Engineer: The target is the K Homology domain-containing protein from Nocardia puris, possibly just one domain of it: MAERRSSATETVTIGTTIYTVAMSTFVATLTGPRGATYTAVENIRSGTWSVITGSGRPLTVGGRVVRMRRHGNQFEVLGPAGPHSR

The starting binder is this nanobody, numbered sequentially along its chain: EVQLLESGGGLVQPGGSLRLSCAASGRTSRIYAMGWFRQAPGKGREFVATIRWRDGSTYYGDSVKGRFTISRDNSKNTAYLQMNSLRAEDTAVYYCAAIAWGSGDYDDDDYYIYWGQGTQVTVSS

Computed backbone of the complex, before any changes:
């Protein structure tokens, strides 16, 4: 069942930064190009995913909290922090 | 606010075991999940394990899978990390984490991680 190799190569772009994604059922680890590690967590109330920095605070881009939607092993960044908000 | 009180660290020989505890207090009704991260000298903070509070679902980092077990006691608002078959590379400060809705400052949909003070685990002969 682990025949799909997408987890090690999956990425998401948040703002202008590309993160490598390691995904599980309700949590994911996002690793930035400088090695910073953030935690993505499923928000059961909205069905979206929150991104939390190492300080424990929500990740923001342009003053807005980042939200993502999960599609299998990939994330879609929503709203102003997504690809279209650049 | 969620406050976390950690215990159970120390010095252990390779192959040994330790059990970490993390008791939550304050606005514990906002806890979505609890878990542990660790940070070795000169490295970033690494995810270790988490348990979803509502249903007990667990997830482990690849480096600890099969050796560490996370569990909970809801009546005590406490999570436990049983660490078996410890190796030198497990040496780190272990931080209990509570993933919870924000403090009510801004938006109910915001998640925060509330951190414990950190507990040193040293695996050395």
């Amino acid at each position: 069942m682990a025949e799909r190799r997408s987890s090690a190569t999956e990425t998401v772009t948040i703002g202008t930064t590309i993160y490598t994604v390691a995904m599980s059922t309700f949590v994911a680890t996002l690793t930035g190009p400088r090695g910073a590690t953030y935690t993505a967590v499923e928000n059961i109330r909205s069905g979206t995913w929150s991104v939390i920095t190492g300080s424990g605070r929500p990740l923001t881009v342009g003053g807005r909290v980042v939200r993502m939607r999960r599609h299998g092993n990939q994330f879609e960044v929503l709203g102003p922090a997504g690809p279209h908000s650049r | 606010e969620v406050q976390l009180l950690e215990s159970g660290g120390g010095l252990v020989q390779p192959g040994g075991s330790l059990r970490l505890s993390c008791a939550a207090s304050g606005r514990t009704s906002r806890i979505y999940a609890m878990g542990w991260f660790r940070q070795a000298p000169g490295k970033g903070r690494e995810f270790v394990a988490t348990i979803r509070w509502r249903d007990g679902s667990t997830y482990y980092g690849d480096s600890v899978k099969g050796r560490f077990t996370i569990s909970r006691d809801n009546s005590k608002n406490t999570a436990y990390l049983q660490m078996n078959s410890l190796r030198a590379e497990d040496t780190a400060v272990y931080y209990c984490a509570a993933i919870a809705w924000g403090s009510g400052d801004y938006d109910d949909d915001d998640y925060y991680i509330y951190w414990g003070q950190g507990t040193q685990v040293t695996v050395s002969s």

Analyst: All structures and outcomes here are computed predictions, not measurements.

Engineer: How does the binder fare with Y32E+S57Y+Y59H, one mutation in CDR1 and two in CDR2?

Analyst: It ranks about the same, so the starting design remains the running best. Binder Y32 lies against target F26 and V41 and hydrogen-bonds to the E42 backbone, whereas E32 touches target I44 instead. Binder S57 only grazes target F26, while Y57 covers both T25 and F26. Binder H59 keeps the tyrosine's contact with target S24 but loses V27. The added and lost contacts may cancel out.

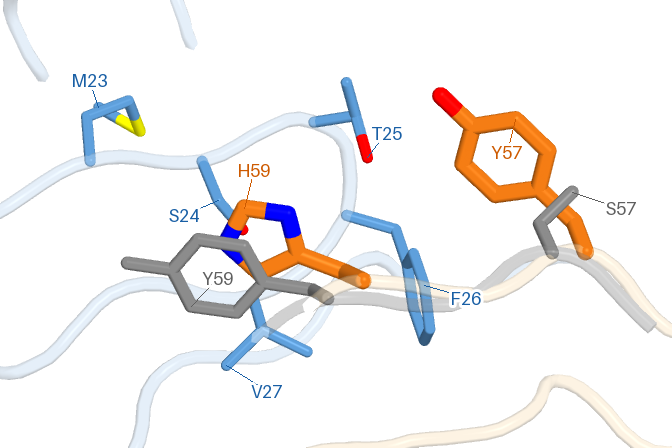
Binder Y59H and S57Y beside target M23 through V27, with old side chains gray, new ones orange and target residues blue. Each close-up shows one of several predicted models, with close polar atoms joined by dashes; the description keeps to bonds found in a majority of the models.

Engineer: What about I113Y in CDR3?

Analyst: That is a large predicted loss. Binder I113 rests on target I52 and forms a backbone-to-backbone hydrogen bond with target G56. With tyrosine, the binder has no reliably predicted position. Backbone pairing holds two chains close, so the larger ring may not fit where isoleucine does.

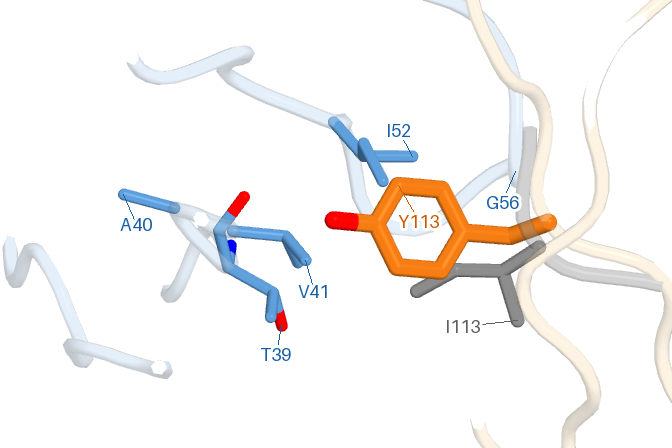
Binder I113Y, laid onto the earlier pose, near target T39, V41, I52 and G56.

Engineer: And R52G in CDR2?

Analyst: It ranks worse. Binder R52 lies against target F26, and the glycine mutant cannot be placed with confidence. Arginine offers an aromatic ring both a long hydrocarbon stem and a flat charged tip, so removing the side chain probably leaves F26 less well covered.

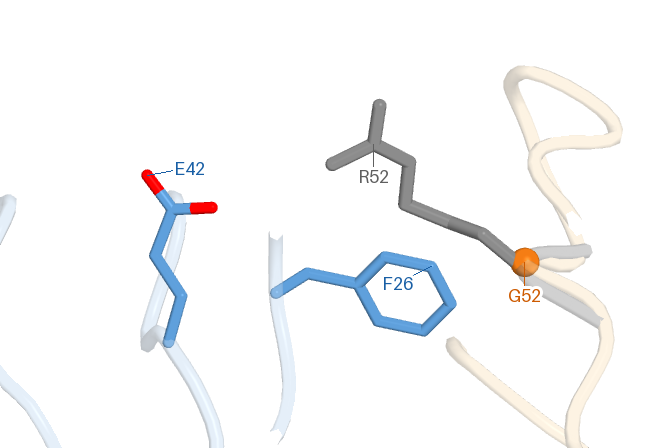
Binder R52G, overlaid on the earlier pose, with target F26 and E42.

Engineer: What does Y111D do in CDR3?

Analyst: The calculation disfavors it. Binder Y111 sits against target V41, N43 and I52, and with aspartate the binding geometry becomes uncertain. Two of those neighbors are hydrophobic, and they would probably compensate a carboxylate poorly for the water it has to shed.

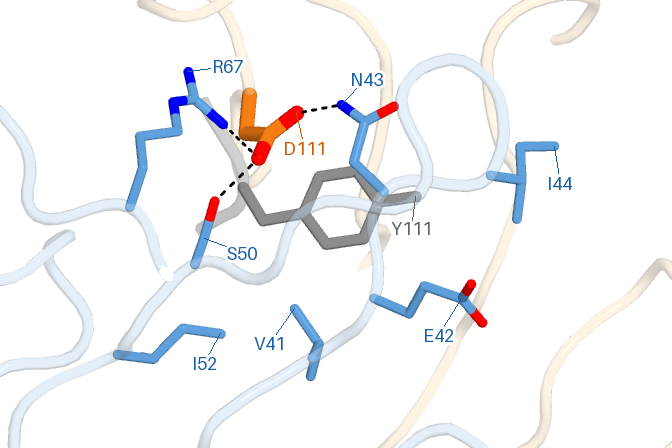
Binder Y111D among target V41, N43 and I52.

Engineer: Suppose CDR3 takes I99G+G102Y+D109E together.

Analyst: That mutant ranks far worse. In the running best, binder I99 touches target V41, binder G102 has no stable partner, and the backbone of binder D109 hydrogen-bonds to target N43. The mutant yields no dependable complex. Lost packing could matter, as could adding one glycine and removing another in the loop, but no single mutation can be blamed.

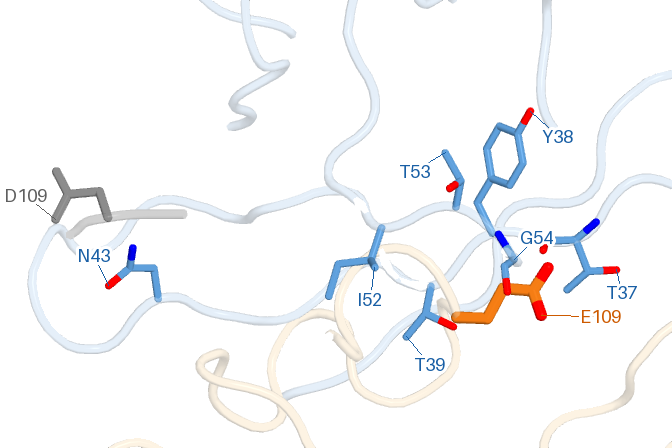
Binder D109E, superimposed on the earlier pose, with target T37, T39, N43 and I52.

Engineer: What happens with I99K alone?

Analyst: It is strongly disfavored by the calculation. The nonpolar contact between binder I99 and target V41 gives way to an uncertain placement of the whole binder. Lysine likely brings a charge to a spot better suited to hydrocarbon.

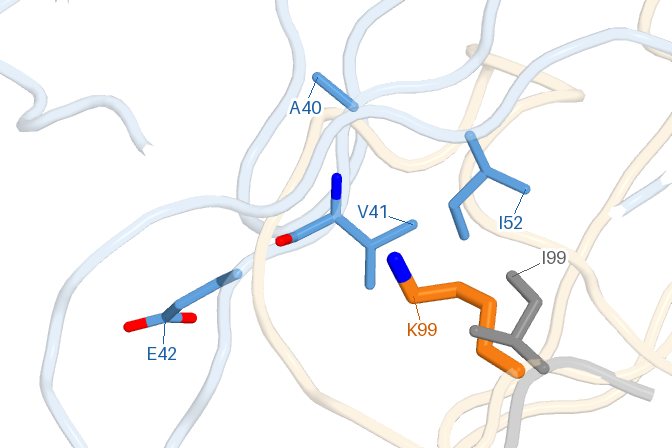
Binder I99K, laid onto the earlier pose, near target V41, E42 and I52.

Engineer: How about a positive charge at binder position 111, with Y111R?

Analyst: The predicted loss is large. No trustworthy arrangement replaces the tyrosine's packing on target V41, N43 and I52. Since both aspartate and arginine lose ground, this patch appears to resist charge of either sign, and arginine's length may add crowding.

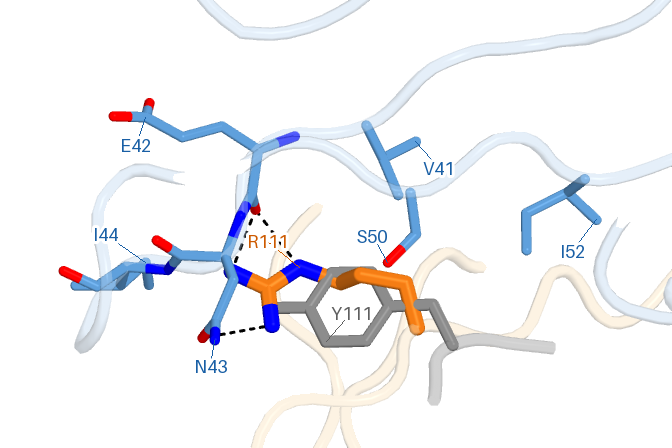
Binder Y111R beside target V41, N43, S50 and I52.

Engineer: And R52Y+D109M+Y111G, across CDR2 and CDR3?

Analyst: It ranks far worse. All three sites meet the target in the running best: binder R52 at target F26, the binder D109 backbone at target N43, and binder Y111 at target V41, N43 and I52. The mutant's contacts cannot be assigned reliably. Glycine may leave the hydrophobic patch bare, though the three effects cannot be separated.

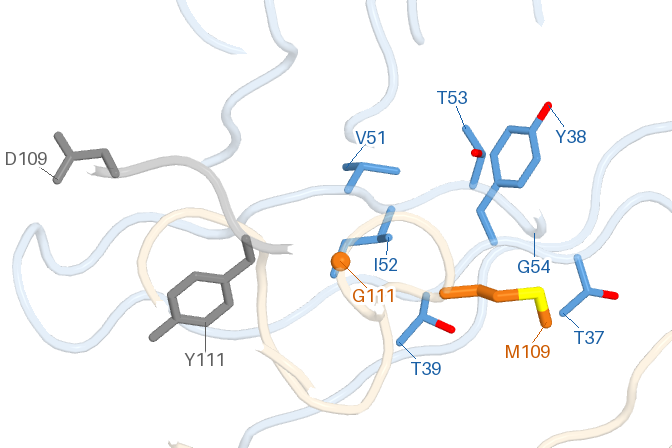
Binder Y111G and D109M, overlaid on the earlier pose, with target T37, T39, I52 and G54.

Engineer: What if that CDR3 tyrosine becomes a different ring, Y111H?

Analyst: That is a predicted loss. Tyrosine has a defined seat on target V41, N43 and I52, while the histidine mutant has no convincing docked position. Histidine is smaller and more polar, which suggests that nonpolar surface matters more here than having a ring.

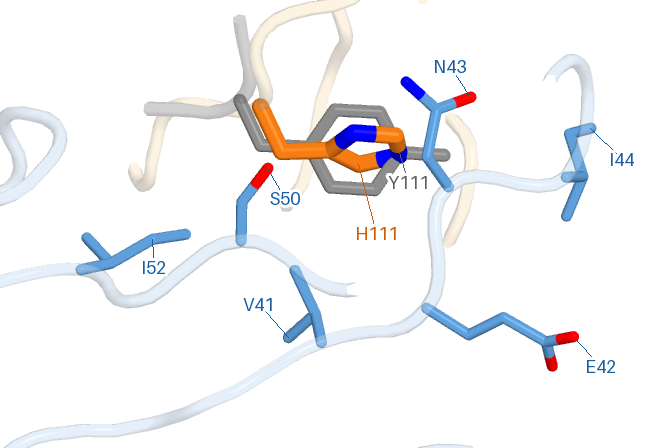
Binder Y111H next to target V41, N43 and I52.

Engineer: What comes of T50V in CDR2?

Analyst: It is a predicted gain and becomes the running best. Both side chains touch target F26, but valine replaces threonine's hydroxyl with a methyl, which probably suits the phenyl ring better at nearly the same size. Binder S57 now also packs against target F26, and binder Y59 reaches target M23. Meanwhile, binder Y32 loses its hydrogen bond to the target E42 backbone, and binder W101 eases away from target R45.

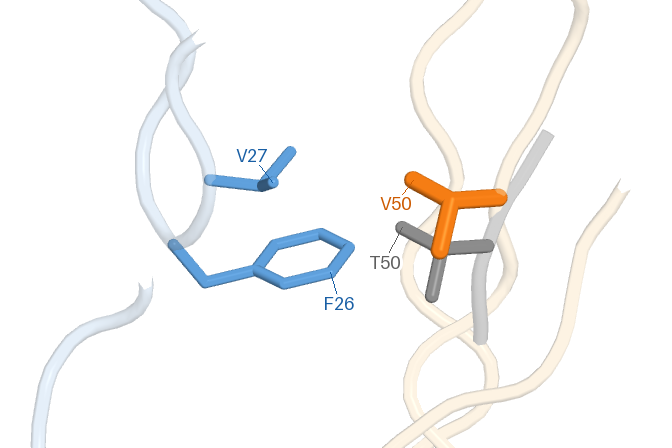
Binder T50V with target F26 and V27.

Engineer: With T50V carried forward, how does Y32R in CDR1 do?

Analyst: It ranks far worse. Binder Y32 leans on target F26 and V41, and arginine leaves the complex poorly defined. Lost packing alone seems insufficient, since an earlier combination tolerates glutamate here. A positive charge may be unwelcome near the target loop bearing I44 and R45, but that is an inference.

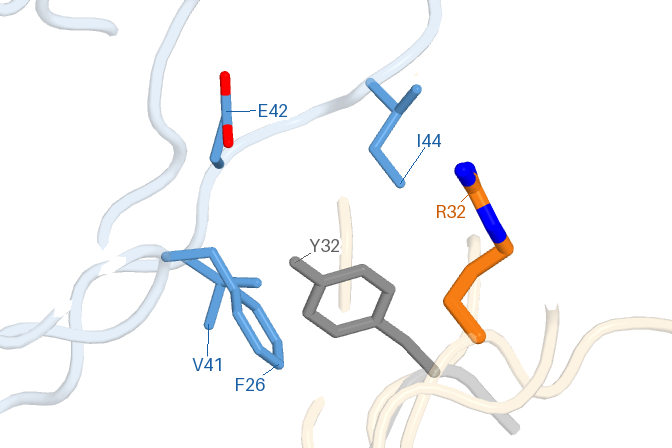
Binder Y32R near target F26, V41, E42 and I44.

Engineer: And Y106W in CDR3?

Analyst: The calculation disfavors it. Binder Y106 nestles against target P58, T60 and V65, whereas tryptophan finds no lasting contact. Binder D110 picks up target V65, and binder Y59 loses target M23. The larger ring may be unable to settle where tyrosine sits.

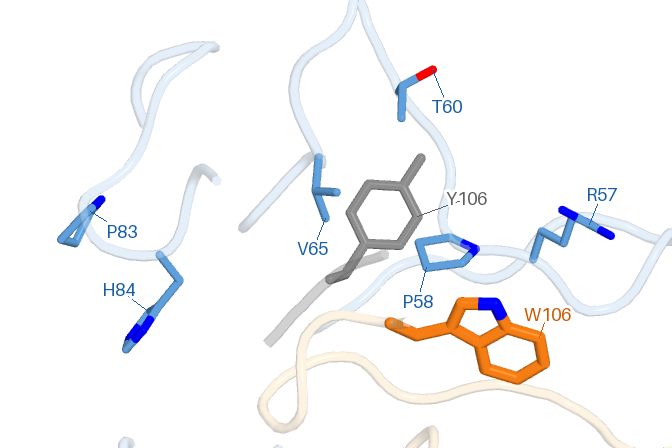
Binder Y106W with target R57, P58, T60 and V65.

Engineer: What about one mutation in each CDR, Y32V+R52T+Y106N?

Analyst: The ranking is essentially unchanged, so the T50V design stays the running best. Binder V32 gives up the contacts with target F26 and V41, and binder N106 those with target P58, T60 and V65, while binder T52 still touches F26. The binder also shifts: its A33 meets target F26, its F37 meets target T39, its Y59 moves from target M23 and S24 to T25, and its S57 leaves F26. The new contacts may compensate, so neither replaced tyrosine looks indispensable.

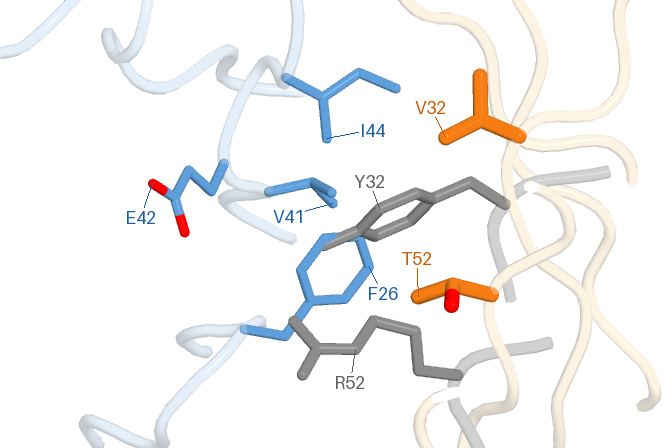
Binder Y32V and R52T beside target F26, V41, E42 and I44.

Engineer: How does Y59S in CDR2 compare?

Analyst: It is favored by the calculation and joins T50V in the running best. Binder Y59 lies across target M23, S24 and V27. Serine instead hydrogen-bonds to the backbone of target T25 and F26 and packs against F26. Binder Y32 regains its bond to the target E42 backbone, and binder framework residues F37 and F47 meet target T39 and V27, respectively. A short hydroxyl side chain may let this face of the nanobody settle closer.

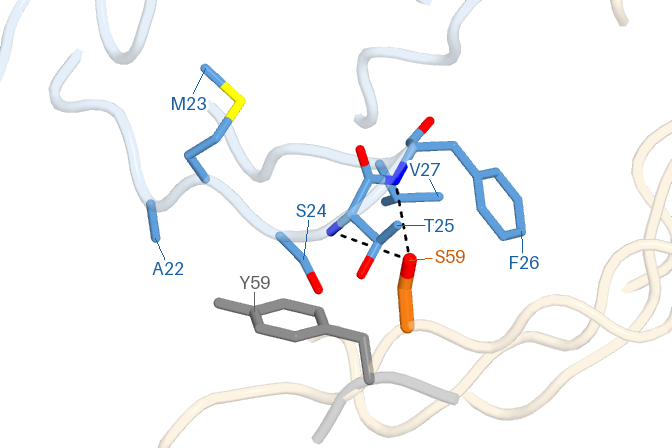
Binder Y59S alongside target A22 through V27.

Engineer: On that background, what does W101F+D107N+Y111V do in CDR3?

Analyst: It ranks better, and all three mutations enter the running best. Binder W101 only brushes target R45, whereas F101 lies against N43, I44 and R45. Binder D107 has a marginal contact with target R67, and N107 has no stable one. Binder V111 keeps target V41 and N43 but lets go of I52. Elsewhere, binder R52 gains a salt bridge with target E42, binder Y32 leaves target F26 and V41, and binder S59 loses its bond to the F26 backbone. Valine fits the idea that position 111 needs nonpolar surface, and phenylalanine may seat better than tryptophan, but no mutation can take individual credit.

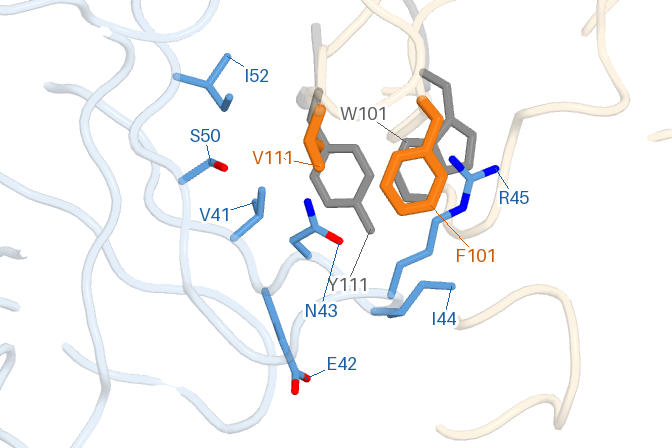
Binder Y111V and W101F with target V41, N43, I44, R45 and I52.

Engineer: What about S59F in CDR2?

Analyst: That brings a predicted loss. Binder F59 touches target T25 and F26 but has no hydroxyl to replace serine's hydrogen bond to the T25 backbone. The salt bridge between binder R52 and target E42 also disappears. With both tyrosine and phenylalanine ranking below serine, this site seems to reward a small hydrogen-bonding group over aromatic bulk.

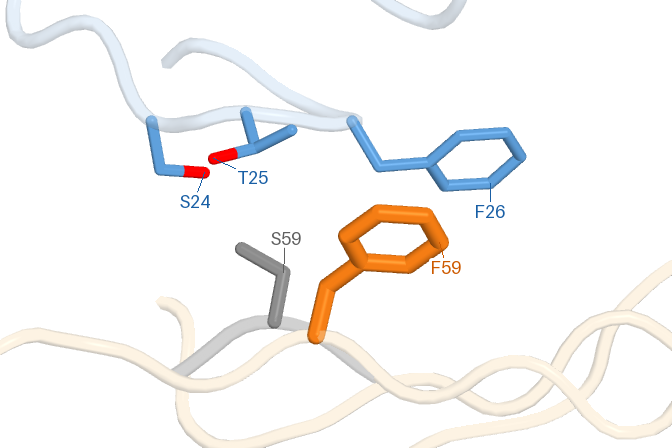
Binder S59F beside target S24, T25 and F26.

Engineer: And S59R+I99F+D110S, spanning CDR2 and CDR3?

Analyst: The calculation strongly disfavors it. In the running best, binder S59 engages target T25 and F26, binder I99 rests on target V41, and binder D110 just skims target P58 and V65. The mutant has no credible binding geometry. Larger side chains at 59 and 99 could crowd the interface, but the cause remains unresolved.

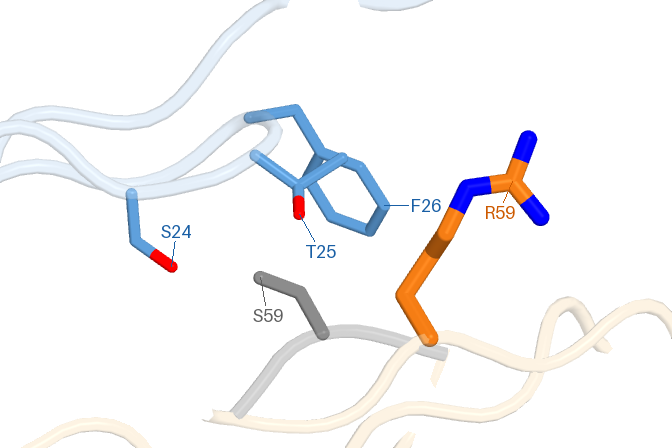
Binder S59R near target S24, T25 and F26.

Engineer: Which design is best overall?

Analyst: The one carrying T50V+Y59S+W101F+D107N+Y111V. It ranks far better than the start, and its interface is predicted with confidence. Its sequence is: EVQLLESGGGLVQPGGSLRLSCAASGRTSRIYAMGWFRQAPGKGREFVAVIRWRDGSTSYGDSVKGRFTISRDNSKNTAYLQMNSLRAEDTAVYYCAAIAFGSGDYNDDDVYIYWGQGTQVTVSS

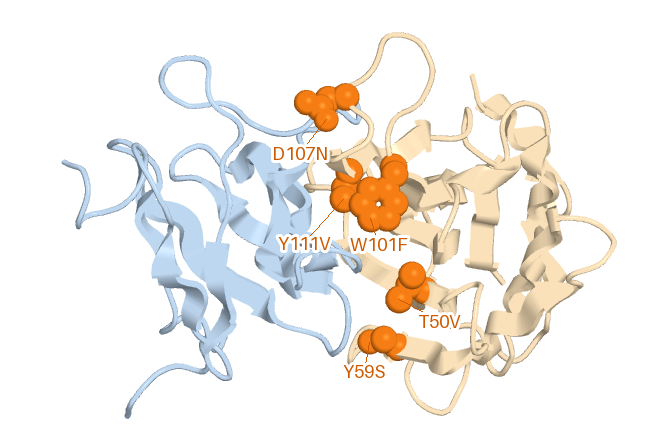
The whole final complex, with the target pale blue, the binder pale orange and side chains that differ from the start as orange spheres.

Engineer: So what does this target want from a binder?

Analyst: The predictions favor a close fit around target F26, supplied by binder V50, R52, S57 and S59. Position 50 suits a compact hydrophobic residue, and 59 a small hydroxyl that reaches the target backbone. Position 52 appears to need a side chain that covers the ring, and arginine there can also pair with target E42.

Along target V41, N43 and I52, they favor uncharged, largely nonpolar side chains in CDR3, as in binder I99, V111 and I113. Binder F101 extends that packing over target N43, I44 and R45, though the evidence for F101 and V111 comes only from a combined mutant.

The modelled interface also rests on hydrogen bonds involving backbone atoms, which join binder Y32, D108, D109, I113 and W115 to target E42, R45, N43, G56 and G54, respectively. Binder Y106 and Y112 flank target R57, while the binder's framework F37 and F47 add packing on target T39 and V27.

The predictions argue against lysine at binder position 99, charge or histidine at 111, arginine at 32 and glycine at 52. They also disfavor extra bulk in the form of tyrosine or phenylalanine at 59, tryptophan at 106 and tyrosine at 113.